# Mutating a nanobody against a Saccharopolyspora DUF2188 protein

The target was a DUF2188 domain-containing protein from Saccharopolyspora, or possibly one domain of it: MSVLHVVPAERIGDGWKVVGADAAERRVPCQADAVEDACLELRYEGGEVVIHDLRGRVRDKRTVRPG

The starting binder was a 121-residue nanobody (VHH): QVQLVESGGGLVQAGGSLRLSCAASGRISSNGGFGWFRQAPGKEREFVAVVKTSGGDTDYAHSVKGRFTISRDNAKNTVYLQMNSLKPEDTAVYYCAVEREISSGIYDIYWGQGTQVTVSS

A model of the two together, with the target as the first chain:
Amino acid sequence: MSVLHVVPAERIGDGWKVVGADAAERRVPCQADAVEDACLELRYEGGEVVIHDLRGRVRDKRTVRPG
Amino acid sequence: QVQLVESGGGLVQAGGSLRLSCAASGRISSNGGFGWFRQAPGKEREFVAVVKTSGGDTDYAHSVKGRFTISRDNAKNTVYLQMNSLKPEDTAVYYCAVEREISSGIYDIYWGQGTQVTVSS
């Protein structure tokens, strides 16, 4: 099962990033876009997107069904 | 949109005190947090303190507990950070932040421009 994480970037103003096994990390300005990118990444194989808050704690999870 | 205006930073000697203010424009949702982060040169962002917009619960980073107090004035839509017993290690740019839930589990984050706090020994 593939798991991707949506985490805040290290610097203020750098937004959010998606982290996983293949992490060619890209930063995006808003959390919603990062979550959409993570779900799209998993669209064929499926998996889980773990969403973190600004403090790095897990806030929510999204299950992506295989397409 | 929410805009944040910070004030109160400056230069202070170790052992001294400062009070930071952050006034928010617009409505802050009951499911968010209103608080402070800081970042020193060459370091990652550090959580400092937060007050929940519903119920007023507070939380603090371990490094500031007992020295810093966060409070909120609901009428002015403003949060304050009282910083006592300041140490050189507290030197950083302090950023106000507010979280506003836009859908289940997804938040907009609004940041202030930052205010410099410098603590000399």

Numbering runs sequentially along each chain, with no antibody scheme. All structures and binding effects below came from computation, and none was measured.

The target site included a loop carrying D53, L54 and R55, strand residues W16, R59 and R62, and helical Q31, A32 and V35. The nanobody's CDR3 lay against the helix and strands, while its framework touched target A9, E10, I12, L54 and R55. Each round was built on and compared with the baseline, meaning the best design up to that point.

## Round 1: E99L/G105E/I106S/I109Y

These CDR3 mutations were predicted to destabilize the complex. Binder E99 had formed a salt bridge with target R59, which leucine cannot do, and serine offers less nonpolar surface than I106 had presented to target A32 and V35. Either could have mattered, but the variant could not be placed reliably, and no mutation was tested separately.

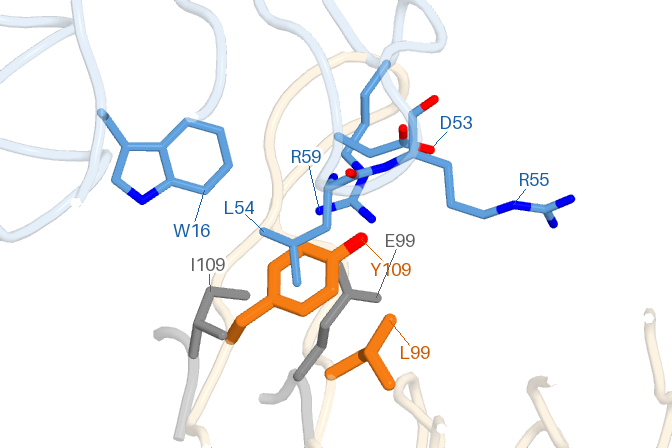
I109Y and E99L overlaid on the baseline pose near target W16, L54 and R59, with old side chains gray, new ones orange and target residues blue. These views use one predicted model apiece and draw its polar contacts as dashes; the text goes by what most predictions agree on, which may be fewer bonds.

## Round 2: E99L/S104P/Y107K/I109G

The prediction for this CDR3 set was deleterious, with no dependable binding mode. Besides removing the E99 charge, it swapped the tyrosine lying against target R59 for a lysine that might repel it. Glycine also removed the side chain with which binder I109 had covered target W16 and L54.

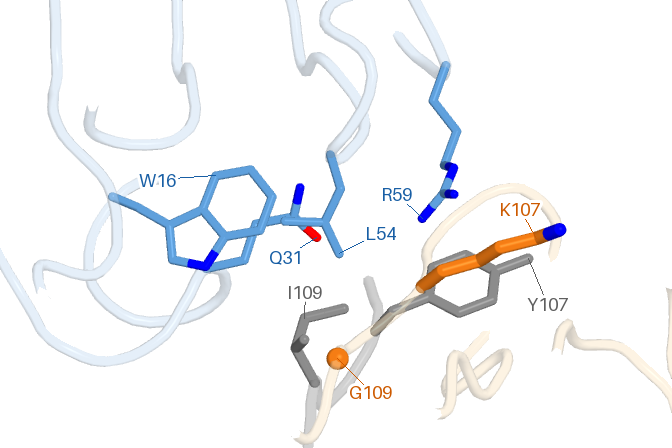
Y107K and I109G overlaid on the baseline pose, with target W16, Q31, L54 and R59.

## Round 3: G33A/I106Y/Y107F/D108E

This combination was predicted to stabilize the complex and became the baseline. In CDR3, Y106 kept the contact with target A32 and V35 and hydrogen-bonded to R62. F107 still lay against target R59 and kept the backbone hydrogen bond to Q31, which needs no hydroxyl.

Binder D108 had made no consistent contact. E108, one methylene longer, hydrogen-bonded to target W16 and the Q31 backbone and touched C30. A33 in CDR1 only grazed target L54. Elsewhere, binder D59 gained a salt bridge with target R57, while binder S104 lost its backbone hydrogen bond to R62. The added reach at 106 and 108 plausibly helped, though the credit belongs to the set.

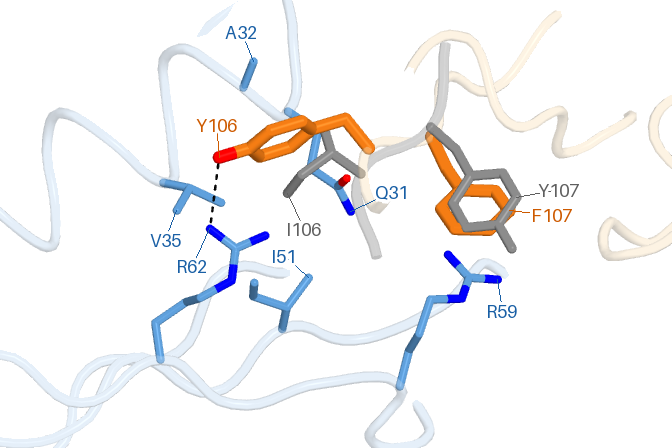
I106Y and Y107F with target Q31, A32, V35, R59 and R62.

## Round 4: E99D/Y106T/E108G

Shortening these CDR3 side chains was predicted to be deleterious, and the nanobody adopted a different pose. Binder E99 had lain against target D53 and L54 while pairing with R59, whereas D99 paired with R11 and touched I12. T106 and G108 made no lasting contacts. The shorter residues may have been unable to hold the original orientation.

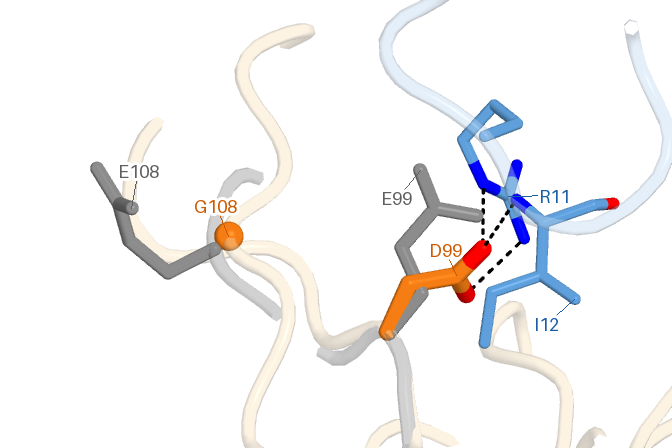
E99D and E108G near target R11 and I12, with the old binder overlaid on the new pose.

## Round 5: D59W

On its own, D59W was predicted to destabilize the complex severely. This CDR2 aspartate had formed a salt bridge with target R57, near R55. Tryptophan removed the charge and added bulk, either of which could explain why no trustworthy pose emerged.

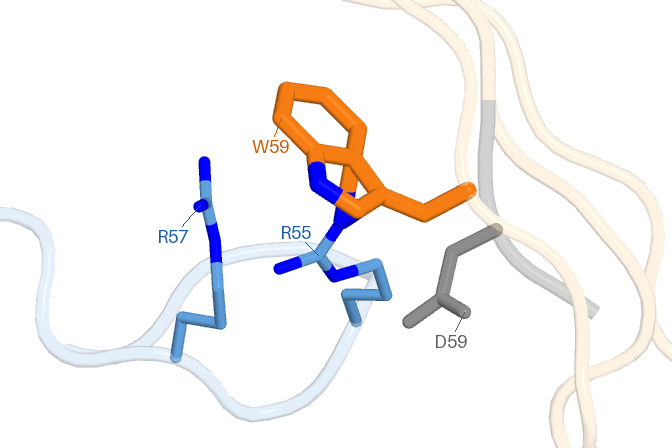
D59W beside target R55 and R57.

## Round 6: D59M

Methionine at the same binder position was also predicted to be strongly deleterious, again leaving the pose uncertain. It is slimmer and more flexible than tryptophan, so the shared result points toward the missing carboxylate. The target's arginines appeared to need an acidic partner here.

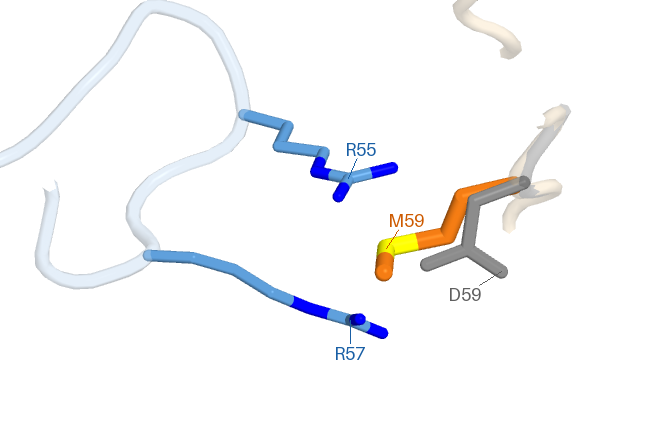
D59M overlaid on the baseline pose beside target R55 and R57.

## Round 7: F34W/G35R/V50I/Y106Q

A large destabilization was predicted for this set, and its placement was unreliable. Binder F34 and G35 in CDR1 had only brushed target L54, and V50 in CDR2 had rested against R55. Larger residues may have crowded that loop, with arginine adding positive charge near a basic patch. Y106Q also took away the ring facing the target helix.

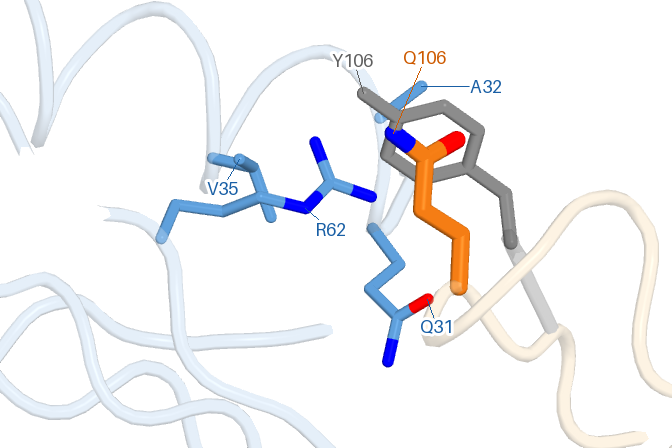
Y106Q overlaid on the baseline pose, with target Q31, A32, V35 and R62.

## Round 8: Y106I/F107W/E108N

These CDR3 mutations were predicted to be deleterious, and no convincing pose was found. Isoleucine restored the starting residue at 106 but could not offer tyrosine's hydrogen bond to target R62. Tryptophan enlarged the ring beside target R59, and the shorter asparagine may not have reached target W16 as E108 had.

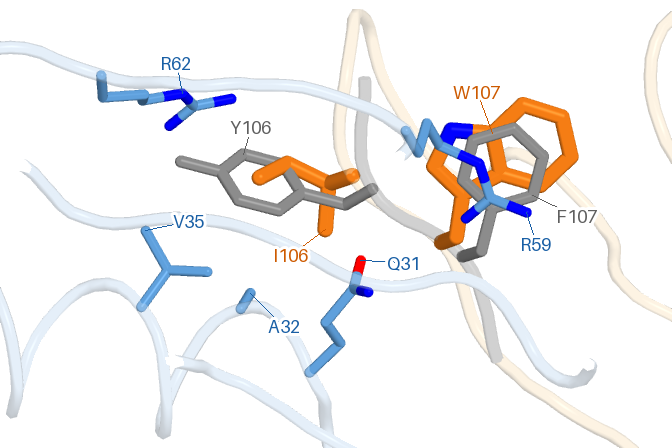
Y106I and F107W with target Q31, A32, V35, R59 and R62.

## Round 9: N31D

This CDR1 mutation was predicted to destabilize the complex. Binder N31 had made no persistent contact with the target, and the variant's pose was uncertain, so the contacts did not explain the result.

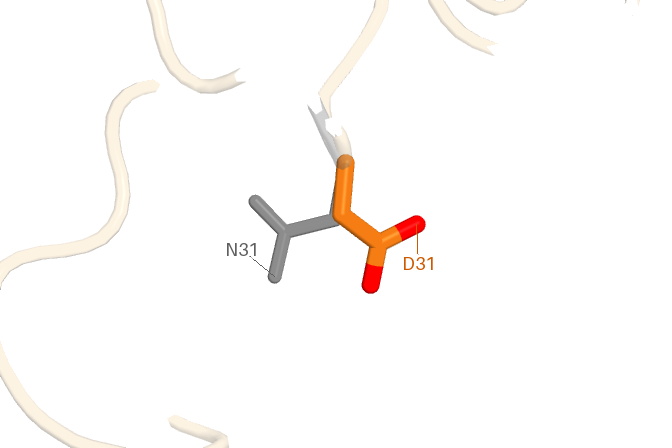
N31D overlaid on the baseline pose, with no target residue close enough to draw.

## Round 10: G35I/V50T/Y106G

Together these were predicted to be highly deleterious, leaving no credible pose. Isoleucine added a branched side chain near target L54, threonine made the binder's contact with R55 more polar, and glycine stripped away the side chain covering target A32 and V35. Their separate effects were unresolved.

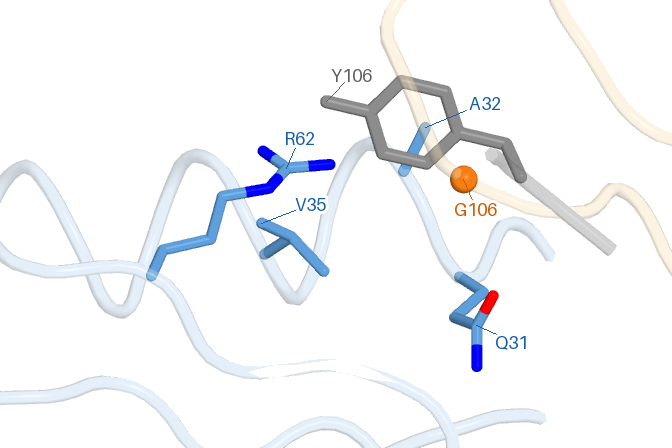
Y106G with target Q31, A32, V35 and R62.

## Round 11: K52D

Reversing this CDR2 charge was predicted to be neutral, so the baseline stayed unchanged. Binder K52 had sat close to the like-charged target R55, and D52 formed a salt bridge with it. However, binder E99 now lay near the acidic target D53, and binder R45 lost a hydrogen bond to the target E10 backbone. These changes may have offset the new pairing.

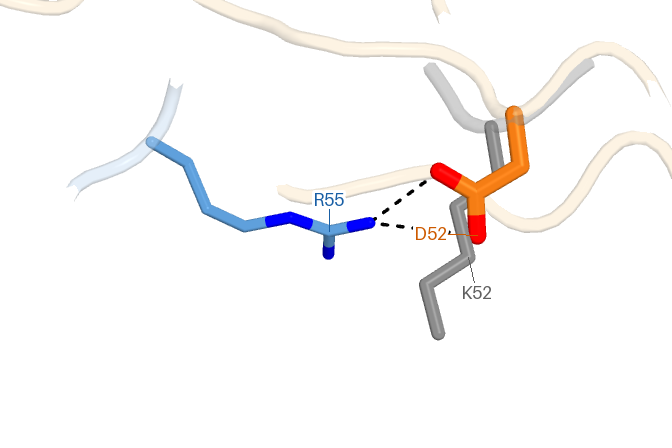
K52D beside target R55.

## Round 12: G105K/Y106E/I109L

This CDR3 variant was predicted to destabilize the complex substantially and could not be positioned with confidence. Lysine brought positive charge near target R62, and glutamate replaced a ring against nonpolar target A32 and V35. Leucine kept position 109 hydrophobic but changed the shape offered to target P8, W16 and L54.

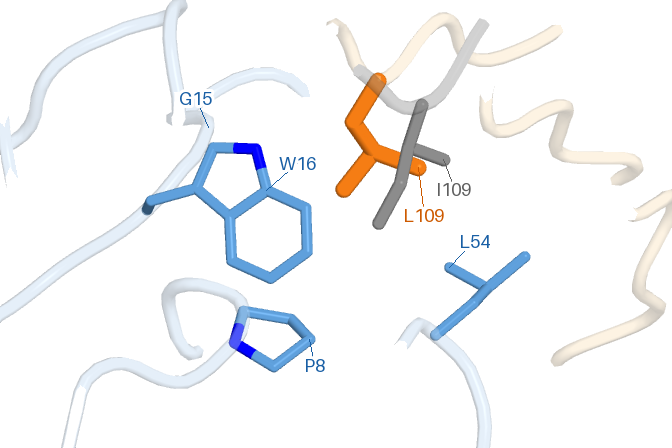
I109L with target P8, G15, W16 and L54.

## Round 13: D59H/F107E/E108W

The predicted effect was deleterious, and the binding mode was unclear. Histidine removed the acid paired with target R57, echoing the earlier mutations of binder D59. In CDR3, F107E removed the ring against target R59, while E108W replaced the carboxylate that had hydrogen-bonded to target W16 and the Q31 backbone.

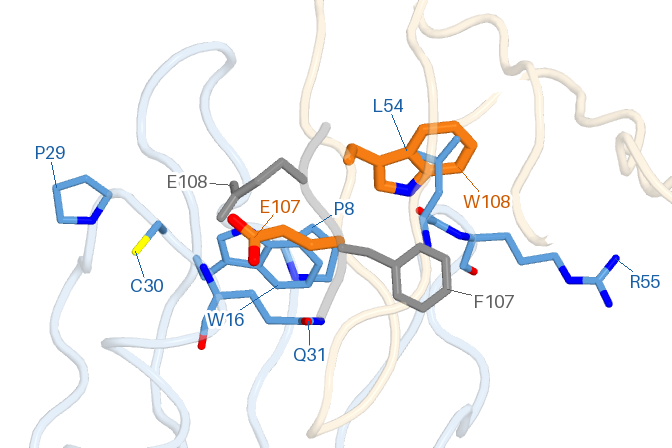
E108W and F107E overlaid on the baseline pose, with target W16, C30, Q31 and L54.

## Round 14: Y106S

Y106S alone was predicted to destabilize the complex, with no reliable pose. Serine retains a hydroxyl but is probably too short to cover target A32 and V35 or reach R62. With this binder position isolated, the result suggested that tyrosine's ring and reach mattered.

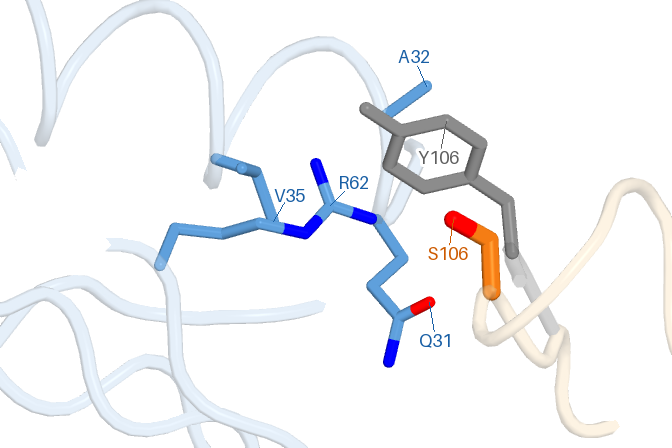
Y106S overlaid on the baseline pose, with target Q31, A32, V35 and R62.

## Round 15: G32Y/K52Y/E101D

This set was predicted to be strongly beneficial and was carried forward. Binder G32 in CDR1 and E101 in CDR3 had made no regular contacts. Now Y32 lay against target D53 and R59, and D101 formed a salt bridge with R59. In CDR2, Y52 removed the like charge near target R55 and hydrogen-bonded to D53.

Binder V50 also gained contact with target L54, and binder G105 a backbone hydrogen bond to R62. Binder A97 lost contact with target L54, F107 lost its hydrogen bond to Q31, and E99 sat near the like-charged D53. Since K52D had been neutral, removing the lysine was probably not the whole explanation. Fuller engagement of target D53 and R59 seemed likelier, though no mutation was isolated.

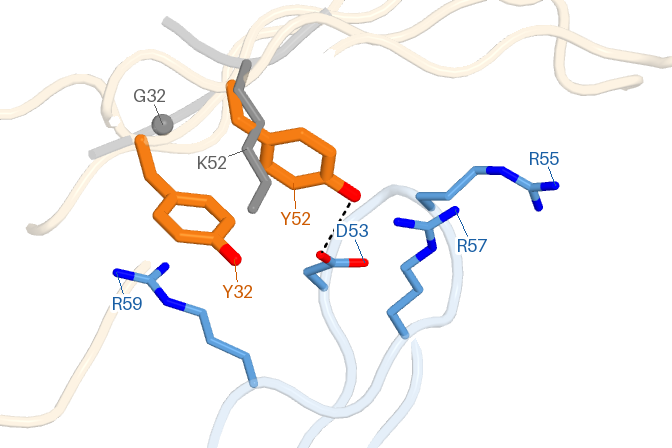
K52Y and G32Y with target D53, R55, R57 and R59.

## Round 16: D59M/G105V/Y106W/I109G

These mutations were predicted to destabilize the complex greatly, and the pose was doubtful. Binder D59 had been pairing with target R55 and R57, and D59M had already been deleterious alone. Y106W removed the hydroxyl that by now hydrogen-bonded to target E36, and I109G gave up contact with target P8, W16 and L54. Little could be inferred about G105V in that company.

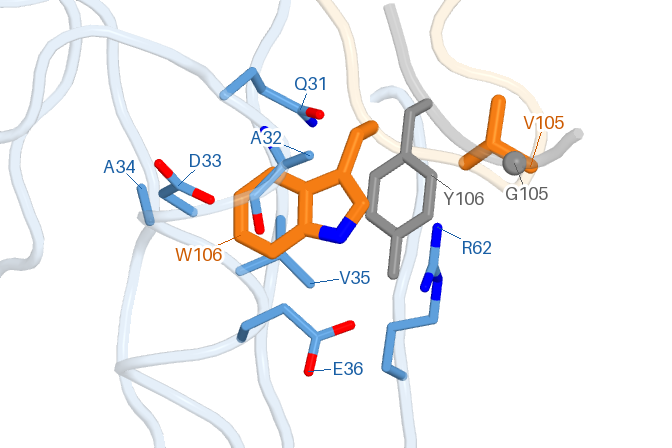
Y106W and G105V overlaid on the baseline pose, with target A32, V35, E36 and R62.

## Round 17: G105L

This single CDR3 mutation was predicted to be beneficial and was kept. L105 made the same backbone hydrogen bond to target R62 as glycine had. Nearby, binder Y106 settled against target E36 and F107 regained its backbone hydrogen bond to Q31, although E108 rested less against target W16. Leucine may have helped indirectly by restricting the loop's flexibility.

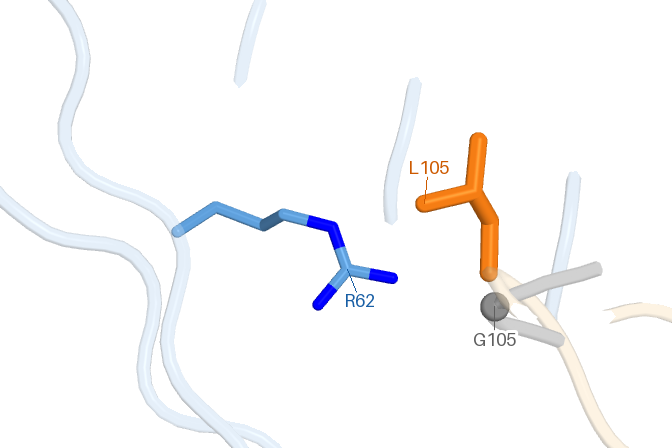
G105L beside target R62.

## The resulting design

The best design carried G32Y/G33A/K52Y/E101D/G105L/I106Y/Y107F/D108E. It was predicted to form a much more stable complex than the starting nanobody, with a confidently modelled interface.

Its sequence was: QVQLVESGGGLVQAGGSLRLSCAASGRISSNYAFGWFRQAPGKEREFVAVVYTSGGDTDYAHSVKGRFTISRDNAKNTVYLQMNSLKPEDTAVYYCAVERDISSLYFEIYWGQGTQVTVSS

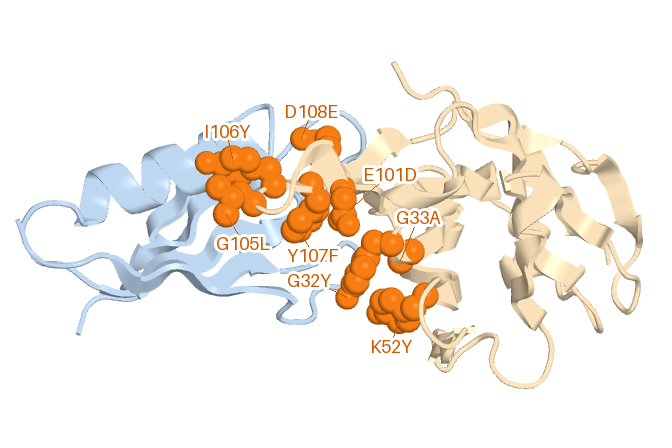
The whole final complex, with the target pale blue, the binder pale orange and side chains that differ from the start as orange spheres.

## What this target wants from a binder

The predictions favored acids facing the target's arginines: binder D59 at R55 and R57, and binder E99 and D101 at R59. D59 had the clearest support, from single mutations. An added salt bridge was no guarantee of a gain, as K52D showed.

In CDR3, they favored leucine at 105, tyrosine at 106 against target A32, V35 and E36, and phenylalanine at 107 against W16, Q31, I51 and R59. A long acid at 108 reached target W16 and the Q31 backbone, and isoleucine at 109 covered P8, W16 and L54. Tyrosines at binder 32 and 52 arrived in the most beneficial set, although only Y32, against target R59, remained a clear contact at the end.

The unmutated framework also carried the modelled interface, with F37 against target L54, F47 against R55, Y95 and W111 against I12, and R45 hydrogen-bonding to the backbone of target A9 through R11.

The predictions argued against losing the acid at binder 59, shrinking Y106, or introducing N31D. Bulky residues at binder 35 and replacements of E99, E108 or I109 were also disfavored, but only in combinations, so those cautions are less certain.